Engineer: The target is a putative ubiquitin conjugating enzyme (MmsB) from Dikarya.

Target sequence: MAAKIPRNFRLLEELEKGEKGLGAEACSYGLADGEDMMMSNWNGTILGPPHSVHENRIYSVQIHCGPDYPDNPPTIQFISRVNIPCVDQKTGKVDPAKLPCLAQWKREYTMETILLEIRRYMALPQHKKLPQPPEGTNF

Starting minibinder: NEEEEEESSNEKLLKKLKEKLKELIAKFFEKGDDHPEFHKILDKIFIILLKLRSKGEDEDVEEFIKELQEAAKEMEKLLNQ

Predicted complex (target, then binder):
């Protein structure tokens, strides 16, 4: 049985893991403001998956963990432009209904879970060849 | 041959202490008591862990470990009430 711990301790665990990178540096994340004791606002990066139009692009995202995290999912907003169906092309916000881990959120899921699932989403056959905005442009 | 750096004794102790603290915290929330003193201990532990993360290991690490050990003992006392 997984131990239940308070939001701030859960976020501290995620902070330590996220700054080390994930395996081959596919994703990373950390606090937007290191002095934010509520640990609500985070910056993340996603390395575009190989064999896709996203390959070798680095995508910046903002992650907001509300007061109910991890009982409720965070919200995700791309800063780097990306053309995939789960991202609103006007705002960069990720539509939670279109990403499985957000649509069926469980409290054991983490920011790592979300970033890796977005990366897999970019690599799906129907998404990996979509025309993309110029590299380095932002929403 | 890859060389593995041996962890310092403080690093080993801190790892075990963090695991123990996580278990104690989880047990307290499973018990369901909302003791005000427990929340004071949690706040203290959280601040210490933040300081340990943002500072180099040389600064006050032994003092912080001692404070965390005392916090663990206090949590055990509350759990046994």
């Amino acid at each position: 049985m997984a131990a239940k711990i308070p939001r701030n301790f859960r976020l501290l665990e995620e902070l330590e893991k996220g700054e080390k990178g994930l395996g081959a540096e596919a994703c990373s994340y950390g606090l937007a403001d290191g002095e934010d004791m509520m640990m609500s606002n985070w910056n993340g990066t996603i390395l575009g998956p190989p064999h896709s139009v996203h390959e070798n692009r680095i995508y910046s995202v903002q992650i907001h963990c509300g007061p109910d995290y991890p009982d409720n999912p965070p919200t995700i907003q791309f800063i780097s432009r990306v053309n995939i169906p789960c991202v609103d092309q006007k705002t960069g916000k990720v539509d939670p209904a279109k990403l499985p881990c957000l649509a069926q959120w469980k409290r054991e899921y983490t920011m790592e879970t979300i970033l890796l699932e977005i990366r897999r989403y970019m690599a799906l056959p129907q998404h990996k060849k979509l025309p993309q905005p110029p590299e380095g442009t932002n929403f | 041959n890859e060389e593995e750096e041996e962890e310092s004794s403080n690093e080993k102790l801190l790892k075990k202490l963090k695991e123990k603290l996580k278990e104690l915290i989880a047990k307290f929330f499973e018990k369901g008591d909302d003791h005000p003193e427990f929340h004071k201990i949690l706040d203290k532990i959280f601040i210490i862990l933040l300081k340990l993360r943002s500072k180099g290991e040389d600064e006050d690490v032994e003092e912080f470990i001692k404070e965390l050990q005392e916090a663990a003992k206090e949590m055990e006392k509350l759990l046994n009430q």

Analyst: The structures and every effect on binding here are a prediction model's best guesses, not measurements.

Engineer: The first round is F29Y/F46H/L50M. The binder's Phe29 rests on the target's Pro6, Leu50 on Met37, and Phe46 among Asn8, Phe9, Leu12, Met37 and Met39. Does this strengthen or weaken binding?

Analyst: It is predicted to weaken it greatly, leaving no reliable placement on the target. A polar ring in Phe46's mostly greasy pocket is a plausible cause, but three swaps share the blame.

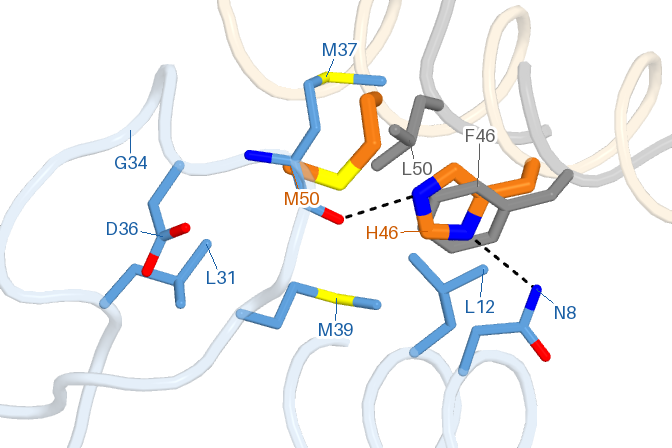
F46H and L50M near the target's Asn8, Leu12, Met37 and Met39, with old side chains gray, new ones orange and target residues blue. Throughout, dashed lines are the polar contacts of just the one model drawn; the text goes by what most predictions agree on, which may be fewer bonds.

Engineer: Next is F46M/L49E/R53N. Alongside Phe46 on the binder's second helix, Leu49 touches the target's Phe9 and Leu12, while Arg53 touches Leu15 and forms a salt bridge with Glu19. True or false: affinity rises?

Analyst: False; predicted affinity falls steeply, and the docking is again uncertain. Removing a ring, putting charge against hydrophobic residues and giving up a salt bridge could each contribute.

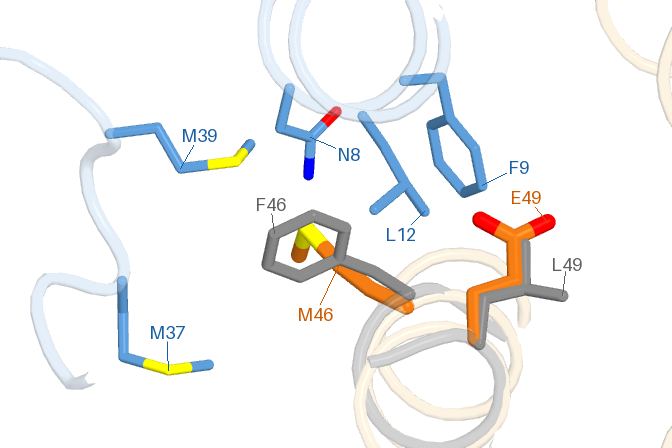
F46M and L49E, overlaid on the parent's pose, near the target's Phe9, Leu12 and Met37.

Engineer: Take F46H alone, in that pocket between the target's Phe9 and methionines. Which binds more strongly, variant or parent?

Analyst: The parent, by a wide predicted margin. This swap is enough to leave the binding mode unresolved, probably because histidine is smaller, more polar and costlier to bury.

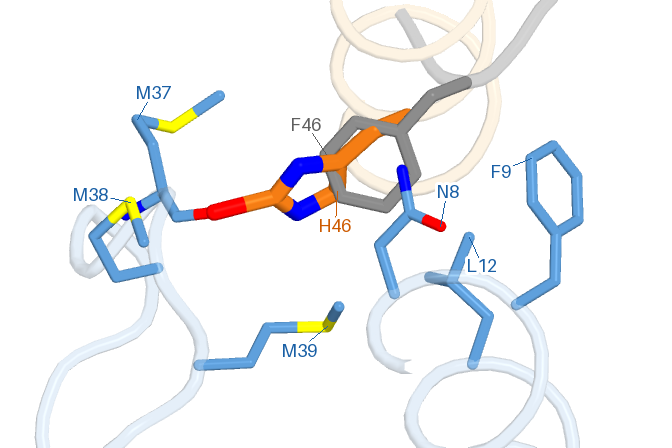
F46H beside the target's Asn8, Phe9, Leu12, Met37 and Met39.

Engineer: Imagine the parent with K15D/L50M. Lys15, on the binder's first helix, has no lasting hold on the target, and Leu50 meets its Met37. How would affinity compare?

Analyst: It is predicted to be higher, so this becomes the parent. Asp15 makes no consistent contact, and Met50 keeps Met37. The binder's Arg53 lies closer against Glu19, while Ile25 loses Pro6. Flexible methionine may fit the target's loop better, but neither swap is isolated.

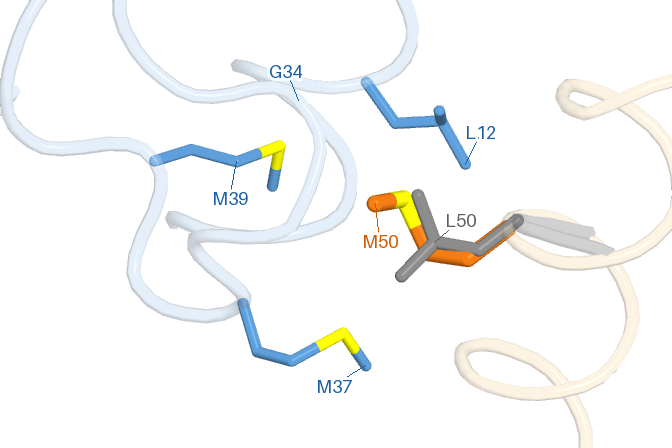
L50M near the target's Leu12, Gly34, Met37 and Met39.

Engineer: On this new parent, Phe46 has the same pocket. What would you anticipate from F46H?

Analyst: A large predicted decline, with no dependable pose. The inherited swaps apparently cannot compensate for losing the phenyl ring.

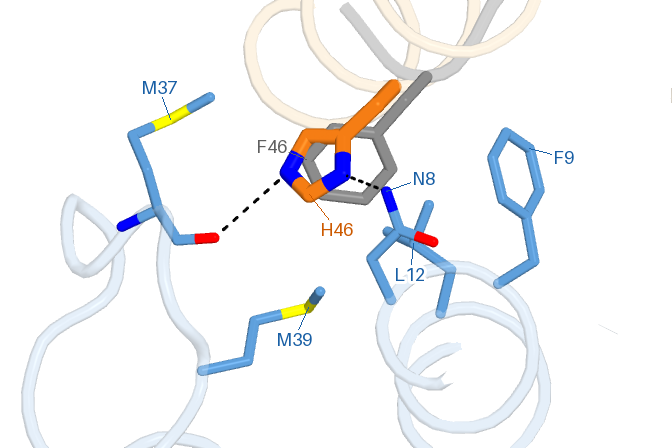
F46H among the target's Asn8, Phe9, Leu12, Met37 and Met39.

Engineer: Consider L42F/F46Y/R53L. The binder's Leu42 leans on the target's Phe9, Phe46 fills its pocket, and Arg53 reaches Leu15 and Glu19. Better binder or worse?

Analyst: Far worse in the prediction, and its position is too uncertain to read contacts. Extra bulk near Phe9, a buried hydroxyl and the missing salt bridge are all candidates.

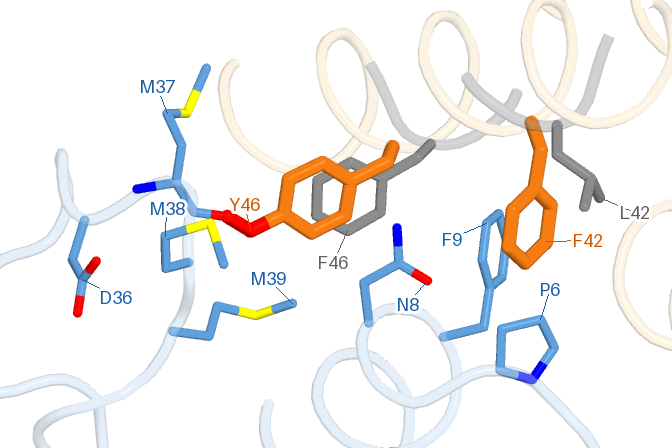
F46Y and L42F near the target's Pro6, Asn8, Phe9 and Met37.

Engineer: M50V shortens the binder side chain lying against the target's Met37. Does that strengthen or weaken binding?

Analyst: Neither; predicted binding stays about level, and we keep the parent. Valine still reaches Met37, though Arg53 sits less snugly against Glu19. A smaller hydrophobic residue seems sufficient here.

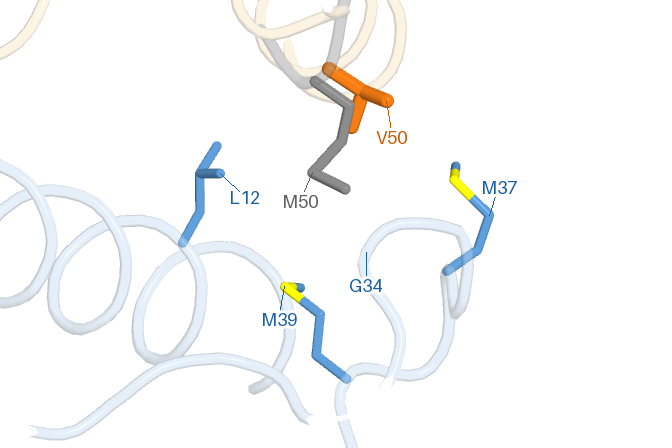
M50V near the target's Leu12, Met37 and Met39.

Engineer: Now L42M/I47L. The binder's Leu42 touches the target's Phe9, and Ile47 only grazes Met37. True or false: this boosts affinity?

Analyst: False; modelled affinity is essentially unchanged, so neither swap stays. Met42 reaches Pro6 as well as Phe9, Ile25 regains Pro6, and Leu47 remains peripheral. Added contacts need not bring a gain.

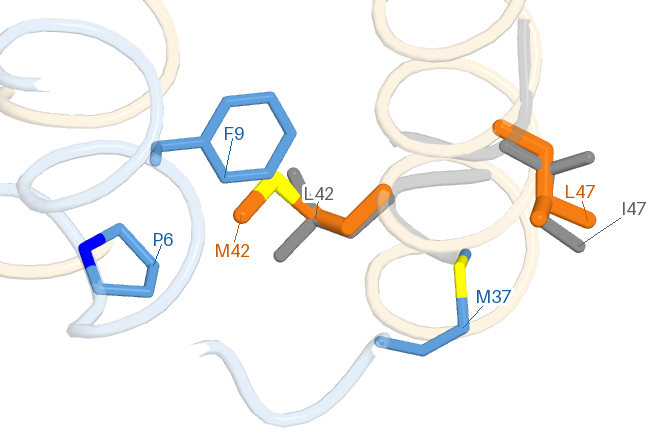
L42M and I47L with the target's Pro6, Phe9 and Met37.

Engineer: K22F replaces a first-helix lysine that forms a salt bridge with the target's Glu13. How does it rank against the parent?

Analyst: The variant is predicted to bind more strongly and becomes the parent. Phe22 spreads across the target's Ile5, Phe9, Leu12 and Glu13, although Leu49 loses Phe9 and Arg53 loosens against Glu19. Covering that hydrophobic surface probably outweighs a salt bridge competing with water.

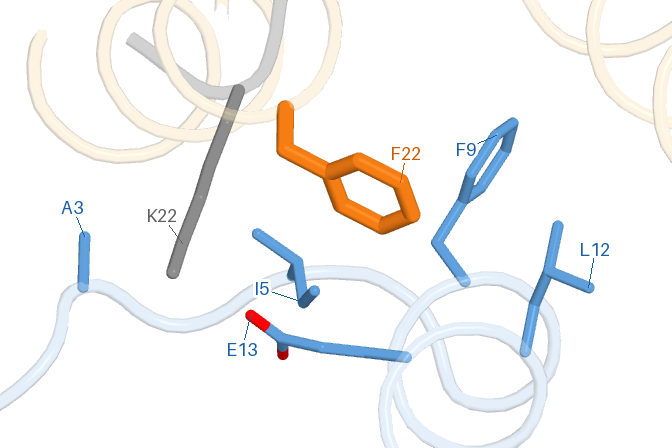
K22F beside the target's Ile5, Phe9, Leu12 and Glu13.

Engineer: Imagine F46H on this parent, where Phe46 contacts the target's Asn8, Phe9, Met37 and Met39. How would affinity compare?

Analyst: Predicted affinity is lower, though this time a pose holds, perhaps thanks to Phe22. His46 hydrogen-bonds to Asn8 and the backbone of Met37, and still touches both methionines. But it loses Phe9, and Ile25 loses Ile5. The polar bonds apparently fail to repay the lost hydrophobic contact.

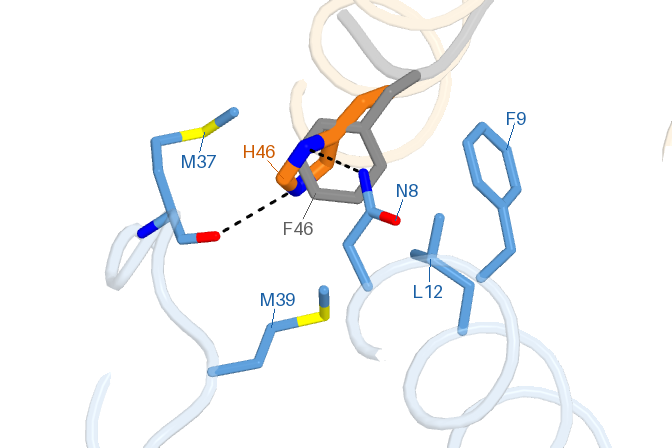
F46H with the target's Asn8, Phe9, Met37 and Met39.

Engineer: The binder's Ile25 nestles against the target's Ile5 and Phe9. What do you anticipate from I25L?

Analyst: A decline in predicted binding. Leu25 keeps Phe9 but loses Ile5, which the binder's Phe29 picks up. The two side chains are equally large, so isoleucine's branching near the backbone probably fits better.

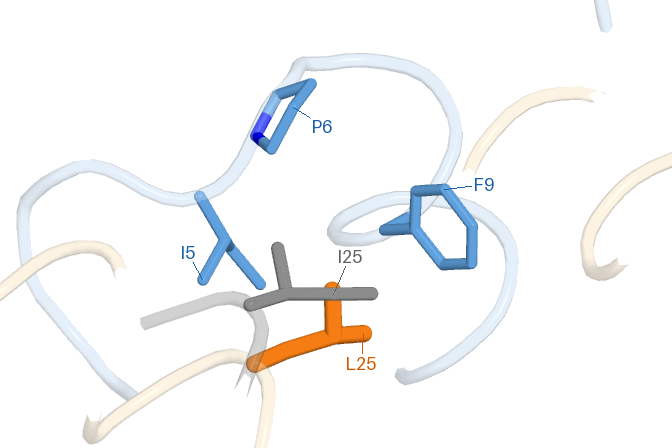
I25L beside the target's Ile5, Pro6 and Phe9.

Engineer: L42I makes the reverse exchange, at a binder leucine touching the target's Phe9. Better or worse?

Analyst: Neither; it is modelled as comparable, and the parent stands. Ile42 retains Phe9, and the binder's Glu30 picks up Ala3. This site seems less particular about shape.

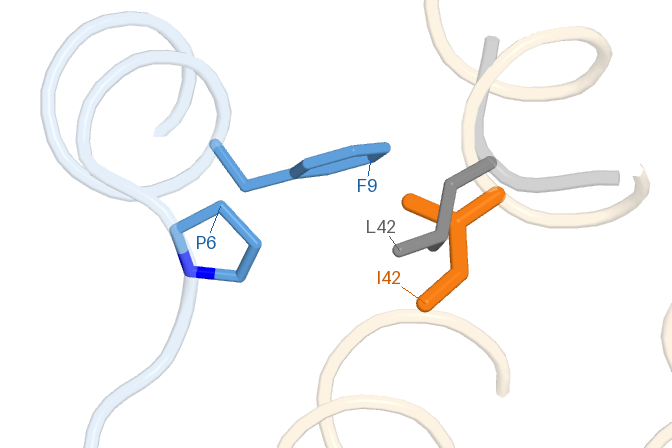
L42I near the target's Pro6 and Phe9.

Engineer: Next is K18S/F22L. The binder's Lys18 forms a salt bridge with the target's Glu16, and Phe22 covers Ile5, Phe9, Leu12 and Glu13. Stronger or weaker?

Analyst: Predicted to be weaker. Ser18 no longer holds the target, and Leu22 retains only Phe9 and Glu13. Either the lost charge pair or the reduced coverage could be responsible.

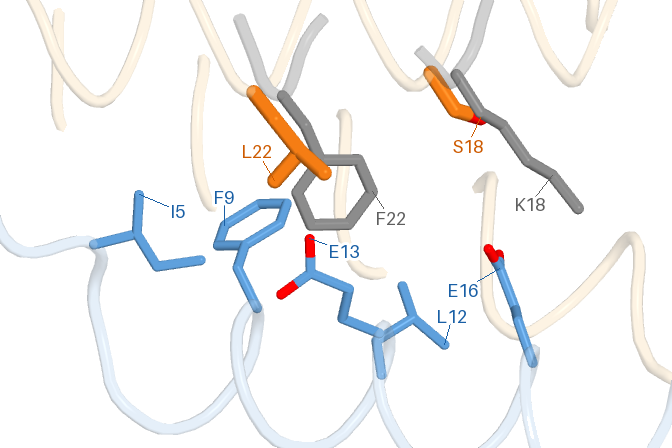
F22L and K18S near the target's Phe9, Leu12, Glu13 and Glu16.

Engineer: Take D15N/I47V/M50Q. In the parent's current model, Asp15 forms a salt bridge with the target's Lys20, Ile47 brushes Met37, and Met50 contacts Met37 and Met39. True or false: affinity improves?

Analyst: False; computed affinity drops sharply. Asn15 and Val47 have no persistent partners, Gln50 only skims Met37, and Phe46 loses Met37 too. I suspect the polar amide beside the methionines, though the other swaps may contribute.

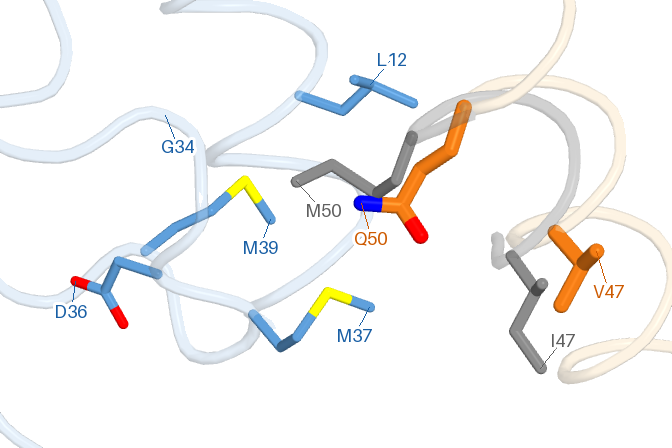
M50Q and I47V near the target's Leu12, Met37 and Met39.

Engineer: F22S alone replaces the binder ring spanning the target's Ile5, Phe9, Leu12 and Glu13. Which ranks higher, variant or parent?

Analyst: The parent is predicted to bind more strongly. Ser22 hardly reaches Glu13, and Lys18 lies less closely against Glu16. That supports a need for hydrophobic bulk here.

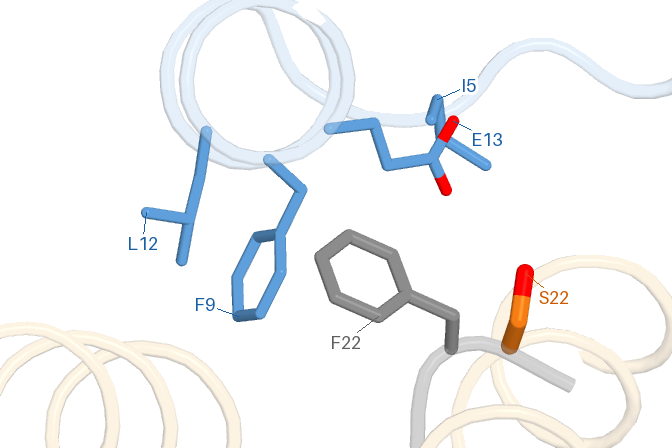
F22S with the target's Ile5, Phe9, Leu12 and Glu13.

Engineer: Imagine only F38I, at a second-helix binder residue with no regular target contact. How would affinity compare?

Analyst: It is predicted to be higher, and this becomes the parent. Ile38 also stays clear of the target, but Phe29 gains Ile5 and Phe46 regains Leu12. The binder's helices may settle differently, though the contacts don't reveal how.

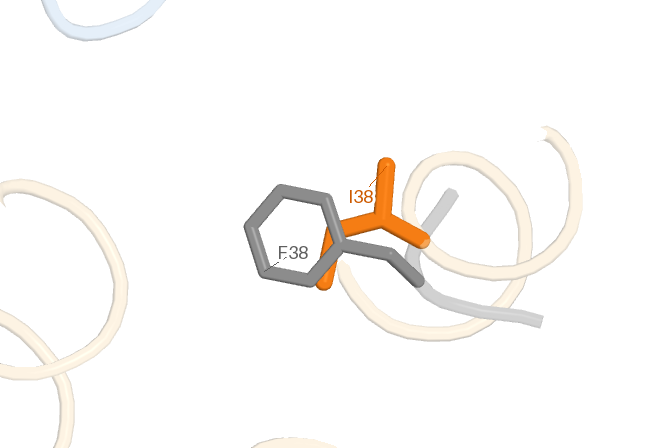
F38I, with no target residue close enough to draw.

Engineer: Now E3P/D15Q/A26H. The binder's Glu3, in a loop, and Asp15 have no settled partners in this parent, while Ala26 just brushes the target's Ala3 and Ile5. What do you anticipate?

Analyst: A predicted improvement, so these swaps are kept. His26 lies against Ile5 and Glu13 and hydrogen-bonds to Glu13. Gln15 grazes Glu16 and Lys20, and Pro3 remains off the interface. Histidine plausibly suits this mixed polar and greasy edge, but no variant separates its contribution.

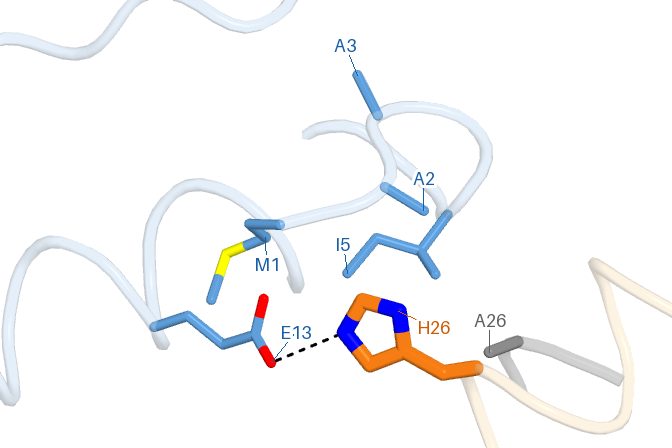
A26H near the target's Ala3, Ile5 and Glu13.

Engineer: Which design comes out best overall?

Analyst: That one, carrying E3P/K15Q/K22F/A26H/F38I/L50M relative to the start. It is predicted to bind far better, with a confidently modelled interface.

Final sequence: NEPEEEESSNEKLLQKLKEKLFELIHKFFEKGDDHPEIHKILDKIFIILMKLRSKGEDEDVEEFIKELQEAAKEMEKLLNQ

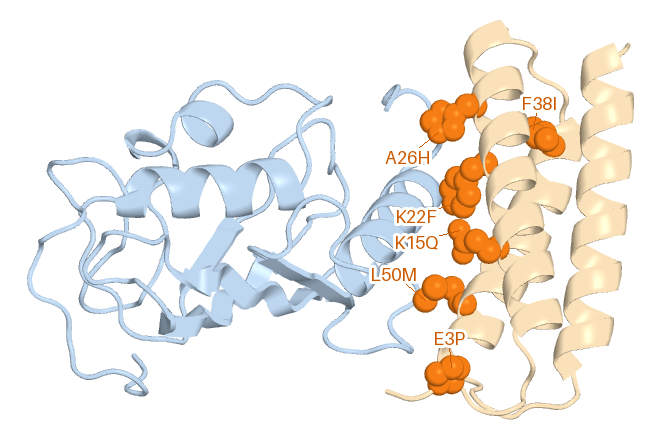
The final complex, with the target pale blue, the binder pale orange and side chains that differ from the start as orange spheres.

Engineer: So what does this target want from a binder?

Analyst: The predictions favor hydrophobic coverage of the target's Ile5, Pro6, Phe9, Leu12, Met37 and Met39. On the binder, that means phenylalanine at 46 and 22 and isoleucine at 25, supported by Phe29, Ile45 and Leu49. Positions 42 and 50 tolerate more than one nonpolar shape, and isoleucine beats phenylalanine at 38, away from the interface.

Around that core, the best model pairs the binder's Lys18, His26 and Arg53 with the target's Glu16, Glu13 and Glu19, respectively, though none is tested alone. The predictions argue against histidine at 46, even when it makes hydrogen bonds, a small polar residue at 22, and leucine at 25. Polar side chains at 49 and 50 also look risky, on the weaker evidence of combined swaps.